The surface this binder covers is built from a helical stretch of the target and neighbouring loops, with hydrophobic side chains set among charged and polar ones. The target is a DUF4160 domain-containing protein from the PVC group, possibly just one domain of it. The binder, a 93-residue minibinder, meets it with two helices and an N-terminal loop.

Target sequence: MPKVACFQIPGLTCWFWSNDHEPPHFHVKRDGEWELRVKFLESVDQMFELVWGAEPKAKLLRKITQAVAENRMNLLAEWEANVNQ

Starting binder: NSNAWRNYSKETLERFSEIMAANDLLYKEIAEPTDDSSEEMKEIVEEGKRIFSEFSAAMAEFLDTGDESLLDVGEEYAKKLRKVAERKRKALQ

A model of the two together, with the target as the first chain:
């Protein structure tokens, strides 16, 4: 699975699925606790979708929000390169 | 796929990203929980939520239509959110 290359958040695994669908997004998990889809072109009120598990702590959501804000164009380039059509 | 963003110039997408970052980060500051339960603080947070909801809708429309005038609208929302954030900071002092 292609991992997100443009940032790292300790304790979280961030990746793309190579045959996933639109809208552009990546996945984040905290092992054993939860998984999110992150729709990085959407505003923060619509950005996160819980796939399974417990609601992530606000501090972790803030870190993900900051990473997206800083890397959105790189995330889009990685999504285009790794989520092949 | 009818996502208009695929046809945007790199410059347009970069401008979009900057506008998104500004508004999202300002909103996270405004919505940050505090110990202040006053009516003034509730009004500040409510105003921020209302403004951000309108911003979010405008950006969704931009992604769907490619209407670059909506980026101008997004910049105006950032100005409004900065004022709300400043009002919050003063109320907490």
């Amino acid at each position: 699975m292609p991992k997100v290359a443009c940032f790292q958040i300790p304790g979280l695994t961030c990746w793309f699925w190579s045959n996933d669908h639109e809208p552009p997004h990546f996945h984040v998990k905290r092992d054993g606790e939860w998984e999110l889809r992150v729709k990085f072109l959407e505003s923060v009120d619509q950005m996160f979708e819980l796939v399974w598990g417990a609601e992530p702590k606000a501090k972790l959501l803030r870190k993900i929000t900051q990473a997206v804000a800083e890397n959105r164009m790189n995330l889009l380039a990685e999504w285009e390169a790794n989520v092949n059509q | 796929n009818s996502n208009a963003w695929r046809n945007y110039s790199k410059e347009t997408l970069e401008r979009f990203s900057e506008i998104m970052a500004a508004n999202d980060l300002l909103y996270k500051e405004i919505a940050e929980p505090t110990d202040d339960s006053s009516e003034e603080m509730k009004e500040i947070v409510e105003e921020g939520k209302r403004i951000f909801s309108e911003f979010s809708a405008a950006m969704a429309e931009f992604l769907d239509t490619g209407d670059e005038s909506l980026l101008d609208v997004g910049e105006e929302y950032a100005k409004k959110l900065r004022k709300v954030a400043e009002r919050k900071r003063k109320a907490l002092q």

All structures and binding effects here are model predictions, so experiments might show something different. Every substitution is in the binder, and each mutant is made from and compared with the current lead, which at first is the starting binder.

Q: N3, in the binder's N-terminal loop, hydrogen-bonds to target E22, and F55 in helix 2 grazes target S43. What does N3R+F55W do to predicted affinity?

A: It lowers it sharply. R3 only brushes E22, and binder S17 loses a hydrogen bond to target R72, although W55 packs on S43 and binder W5 gains target W79 and E80. The larger side chains may shift the fit, but neither can be singled out.

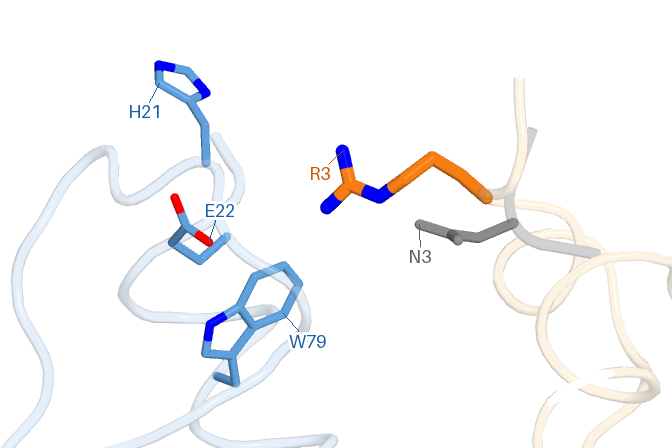
N3R near target H21, E22 and W79, with the old side chain gray, the new one orange and target residues blue. The close-ups each come from a single predicted structure, whose polar contacts are dashed; the description keeps to bonds found in a majority of the models.

Q: In helix 1, M20 rests on target E42, S43 and R72, and L25 on target Q66. Does predicted binding go down with M20A+L25A?

A: Yes, a long way, and the model cannot place the binder with confidence. Alanine is probably too small to replace the packing that one or both of these side chains supply.

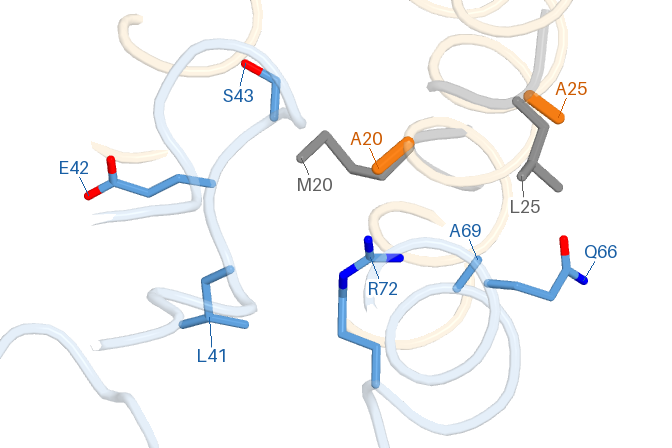
M20A+L25A laid onto the earlier design's pose, with target L41, E42, S43, Q66, A69 and R72.

Q: K28, further along helix 1, lies against target V44. After K28L, how well is the binder expected to bind?

A: Probably better than before, and this mutant becomes the current lead. L28 packs on target T65. Leucine likely suits the nonpolar parts of this patch, and it also removes a positive charge near target R62.

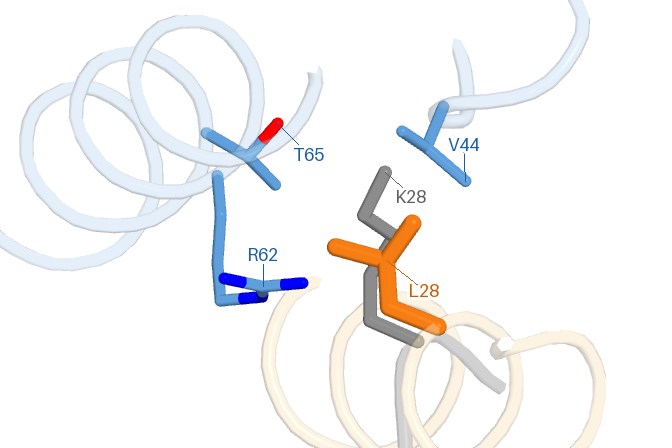
K28L with target V44, R62 and T65.

Q: In the current lead, loop residue W5 covers target P24, L41, L76, W79 and E80, while S56 in helix 2 hydrogen-bonds to target S43 and D45. What's the verdict on W5I+S56H?

A: Unfavourable, with weaker predicted binding. I5 reaches only L41, and binder N3 loses its hydrogen bond to target E22. H56 keeps the serine's hydrogen bonds and adds target Q46, while binder R6 packs on E80. Losing the broad tryptophan ring is a plausible cause, though histidine may contribute.

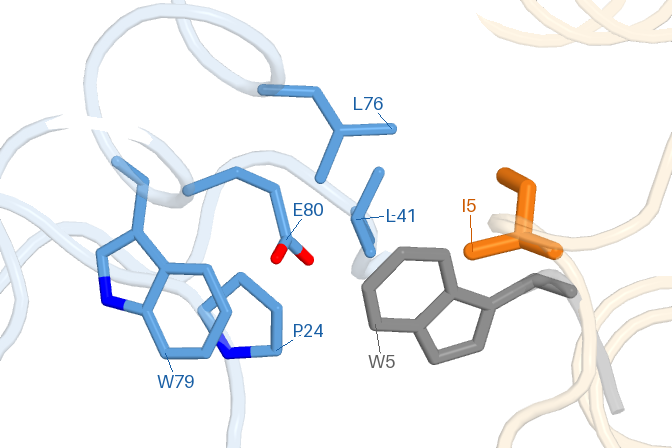
W5I with target P24, L41, L76, W79 and E80.

Q: E32, in the loop after helix 1, now makes only glancing contact with target R62. Is the E32W mutant predicted to bind more tightly or more loosely than the current lead?

A: Neither; it binds about as well in the model and is not kept. W32 packs on target V44, L61 and R62 and forms a backbone hydrogen bond with R62. The added contacts bring no clear gain, for reasons they do not reveal.

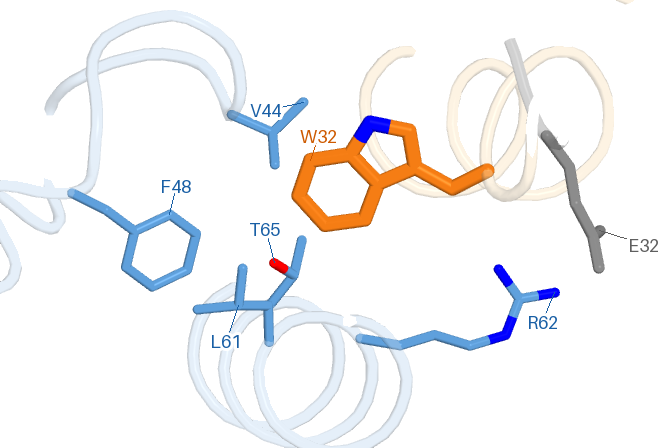
E32W with target V44, F48, L61, R62 and T65.

Q: D24 in helix 1 sits against target V44 and hydrogen-bonds to its backbone. Tell me what D24Y does to predicted affinity.

A: It lowers it greatly, leaving no reliable binding arrangement. A short carboxylate is well suited to accepting a hydrogen bond from a backbone amide. Tyrosine probably cannot reproduce that geometry, and its ring may crowd the site.

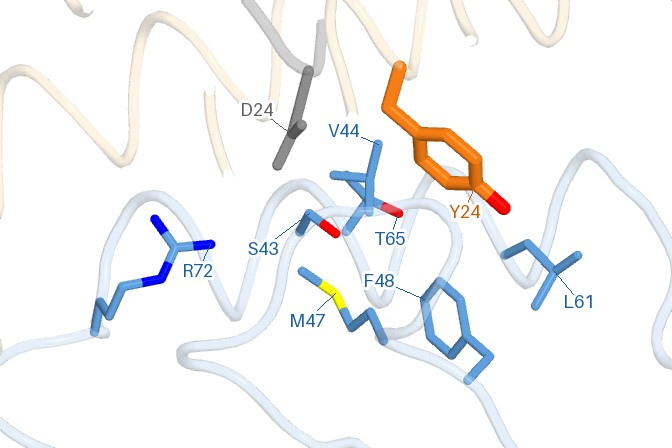
D24Y with target S43, V44, M47, F48, L61, T65 and R72.

Q: With D24 on the target's V44 backbone and L63 of helix 2 against target L41, does D24P+L63A reduce predicted binding?

A: Yes, severely, and again the docking is uncertain. Proline cannot make the aspartate's side-chain hydrogen bond and may distort the helix, while alanine offers L41 less surface. Their shares cannot be separated, but both replacements of D24 fit the idea that its hydrogen bond matters.

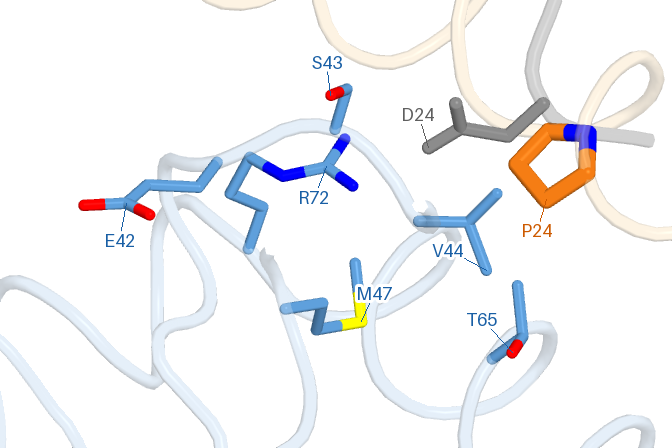
D24P with target E42, S43, V44, M47, T65 and R72.

Q: K49 in helix 2 has no consistent contact with the target. How well should the binder bind after K49E?

A: Probably about as well as before, so the current lead stays. E49 finds no stable partner on the target either, which may be why reversing the charge matters so little.

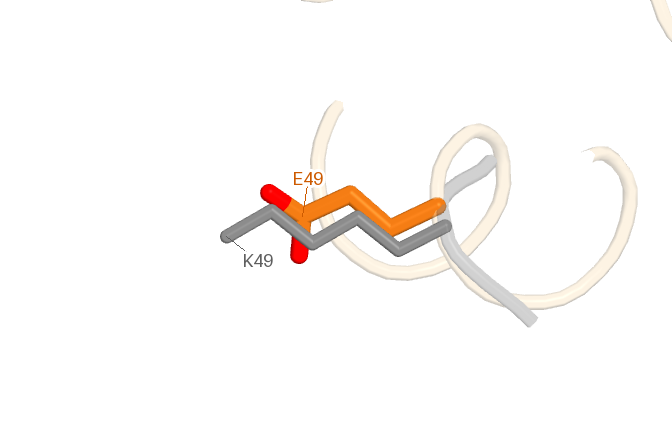
K49E, with no target residue close enough to draw.

Q: F52 in helix 2 lies across target S43, V44 and D45. What's the verdict on F52N?

A: Neutral, with predicted binding essentially unchanged, and it is not adopted. N52 merely skims D45. The ring's packing appears dispensable, a reminder that touching the target does not always mean contributing much.

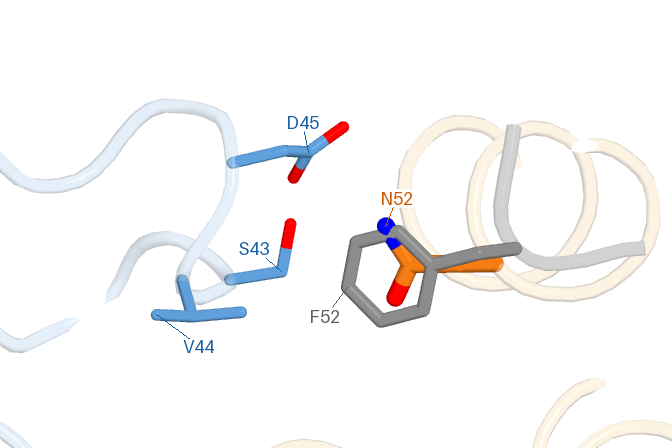
F52N with target S43, V44 and D45.

Q: S17 in helix 1 packs on target R72 and M73 and has a backbone hydrogen bond with R72. Could you tell me whether S17R tightens or loosens modelled binding?

A: Neither, and the current lead stands. R17 retains the M73 contact but gives up R72. Its long, flexible side chain can perhaps lie along the methionine while holding its charge away from the target's arginine.

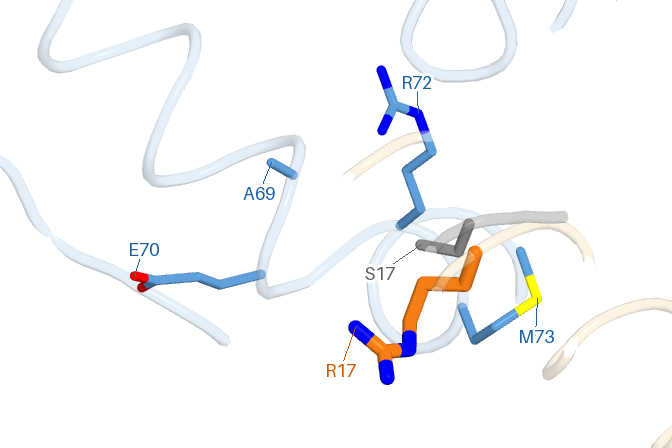
S17R with target A69, E70, R72 and M73.

Q: Binder loop residues N1 and T34 have no lasting hold on the target. What does N1Q+T34P do to predicted affinity?

A: It leaves it about the same, and the pair is set aside. Q1 and P34 also stay off the target, and the loop seems to accommodate proline.

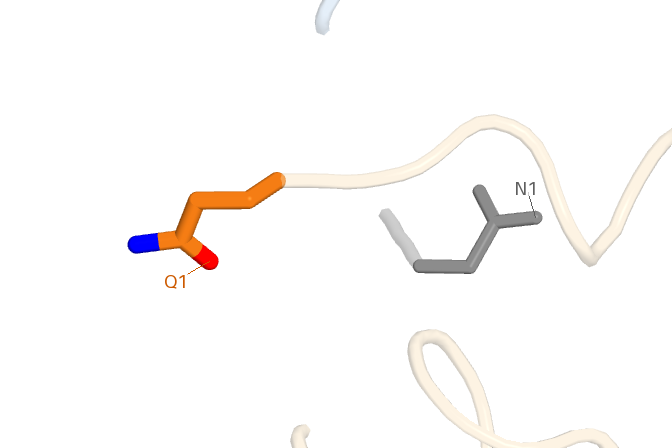
N1Q, with the old binder laid onto the new pose and no target residue close enough to draw.

Q: Binder S17 still sits against target R72 and M73, with its backbone hydrogen bond to R72. Does predicted binding fall with S17W?

A: Yes, steeply. W17 packs on target L41, R72 and M73, but the backbone hydrogen bond goes. So do the contacts of binder N3, F16 and M20 with target E22, L41 and E42, respectively. Since arginine is tolerated here, the likely trouble is rigid bulk that pushes neighbours off the target.

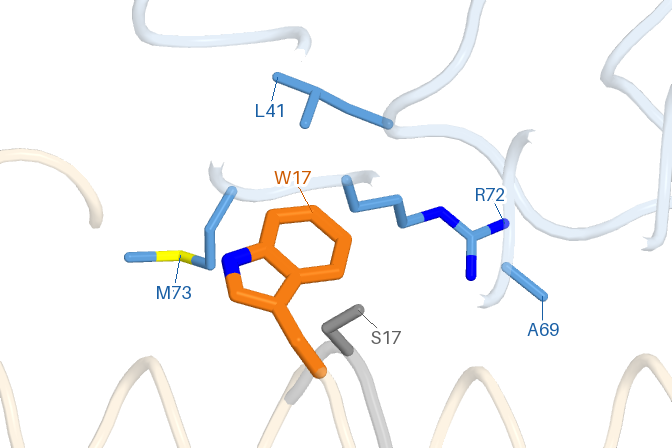
S17W with target L41, A69, R72 and M73.

Q: Binder N3 hydrogen-bonds to target E22. After N3K, what binding can we expect?

A: Probably much the same as before, so asparagine stays. K3 packs on E22 without the hydrogen bond. A positive charge is evidently tolerated here, which casts some suspicion on F55W in the earlier N3R+F55W mutant, though lysine is not arginine.

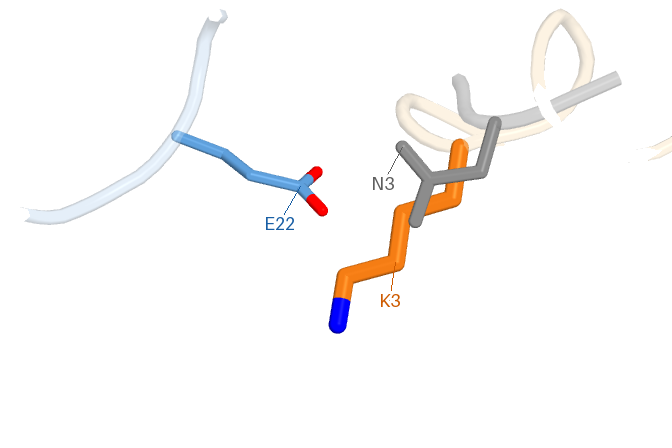
N3K with target E22.

Q: R6, in the binder's N-terminal loop, forms salt bridges with target E22 and E80. What's the verdict on R6L?

A: Neutral: predicted binding holds level, and the current lead is unchanged. L6 just brushes E22. Salt bridges near solvent often yield little once the cost of shedding water is paid, which may apply here.

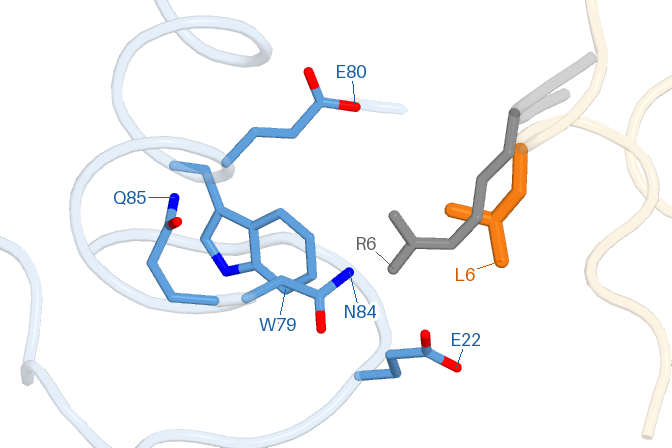
R6L with target E22, W79, E80, N84 and Q85.

Q: In helix 2, F52 covers target S43, V44 and D45, and S56 hydrogen-bonds to S43 and D45. Is F52L+S56K predicted to bind more tightly or more loosely than the current lead?

A: More loosely. L52 keeps V44 and D45, while K56 packs on D45 and Q46 and forms a salt bridge with D45. Neither now engages S43. Because F52N is tolerated, suspicion falls on lysine, whose salt bridge may not make up for the serine's hydrogen bonds, but S56K is not tested alone.

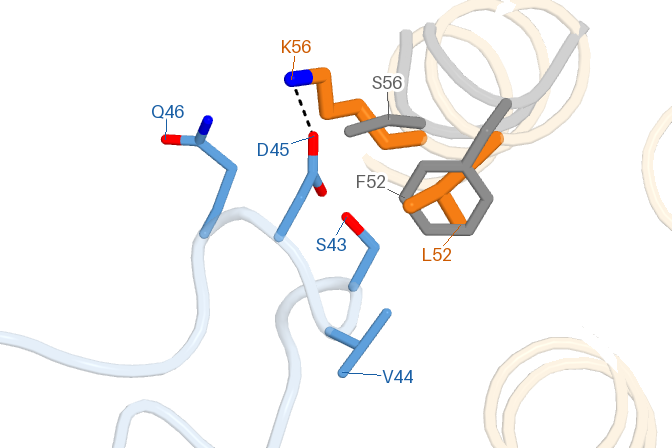
F52L+S56K with target S43, V44, D45 and Q46.

Q: L25 in helix 1 leans on target Q66. Tell me what L25T does to predicted affinity.

A: It leaves it roughly unchanged, and leucine is retained. T25 has no regular target contact, and binder R6 loses its salt bridge to target E80. The Q66 contact seems minor, pointing to M20A as the likelier cause of the earlier M20A+L25A loss, without proving it.

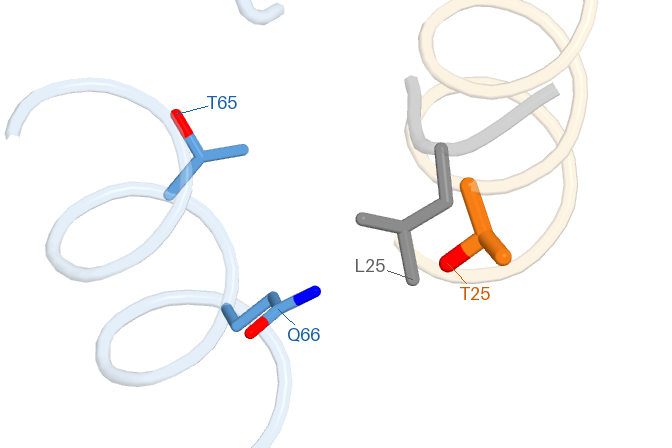
L25T with target T65 and Q66.

Q: S2 and Y8, in the binder's N-terminal loop, make no sustained target contact. Does predicted binding go down with S2N+Y8V?

A: No, it goes up, and this mutant becomes the current lead, carrying K28L with it. N2 and V8 stay off the target too, and binder R6 loses its salt bridge to target E80. The contacts do not explain the gain, and neither substitution can be credited alone.

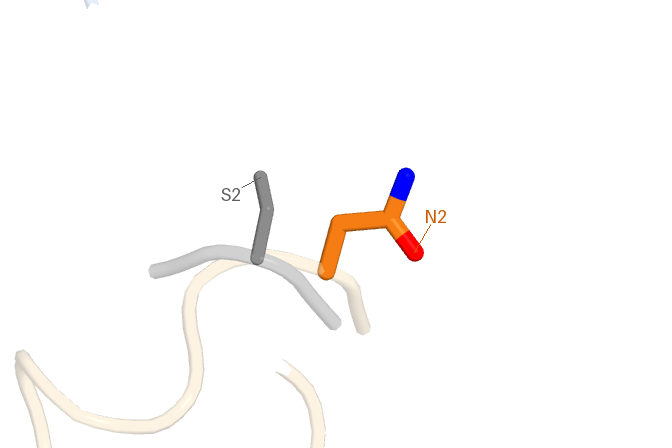
S2N, with no target residue close enough to draw.

Q: In the current lead, L28 of helix 1 nestles against target V44, R62 and T65. After L28M, how well is the binder expected to bind?

A: Probably about as well as before, so leucine stays. M28 keeps R62 and T65 but loses V44. Either uncharged, hydrophobic side chain seems to serve this patch.

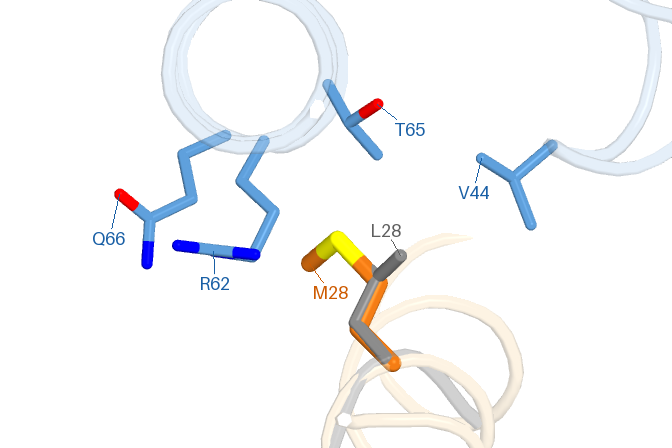
L28M with target V44, R62, T65 and Q66.

The best design overall carries S2N+Y8V+K28L. It is predicted to bind far better than the starting binder, and its interface is modelled with confidence.

Final binder: NNNAWRNVSKETLERFSEIMAANDLLYLEIAEPTDDSSEEMKEIVEEGKRIFSEFSAAMAEFLDTGDESLLDVGEEYAKKLRKVAERKRKALQ

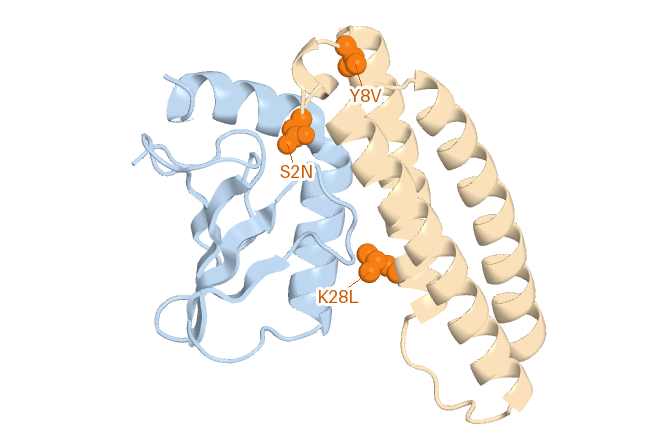
The whole final complex, with the target pale blue, the binder pale orange and the side chains that differ from the start as orange spheres.

The predictions favor a binder whose first helix fits closely against the target's L41 to V44 loop and the helical surface around R72. They favor aspartate at binder position 24 to meet the V44 backbone, and leucine or methionine at 28 against target R62 and T65. On evidence from paired substitutions, they also favor methionine at 20 over target E42, S43 and R72, tryptophan at 5 over P24, L41 and L76, and serine at 56 beside S43 and D45. Binder F16 and L63 also cover target L41, though neither is tested alone. The S2N+Y8V pair is favored for reasons that remain unclear.

Binder positions 3, 6, 25, 32, 49 and 52 each accept a different side chain with little predicted change. The predictions argue against rigid bulk at 17, tyrosine at 24 and, less directly, proline at 24 or trimming M20 and W5. Extra contacts alone are no guide on this surface, where the favored side chains seem to be those that fit without disturbing their neighbours.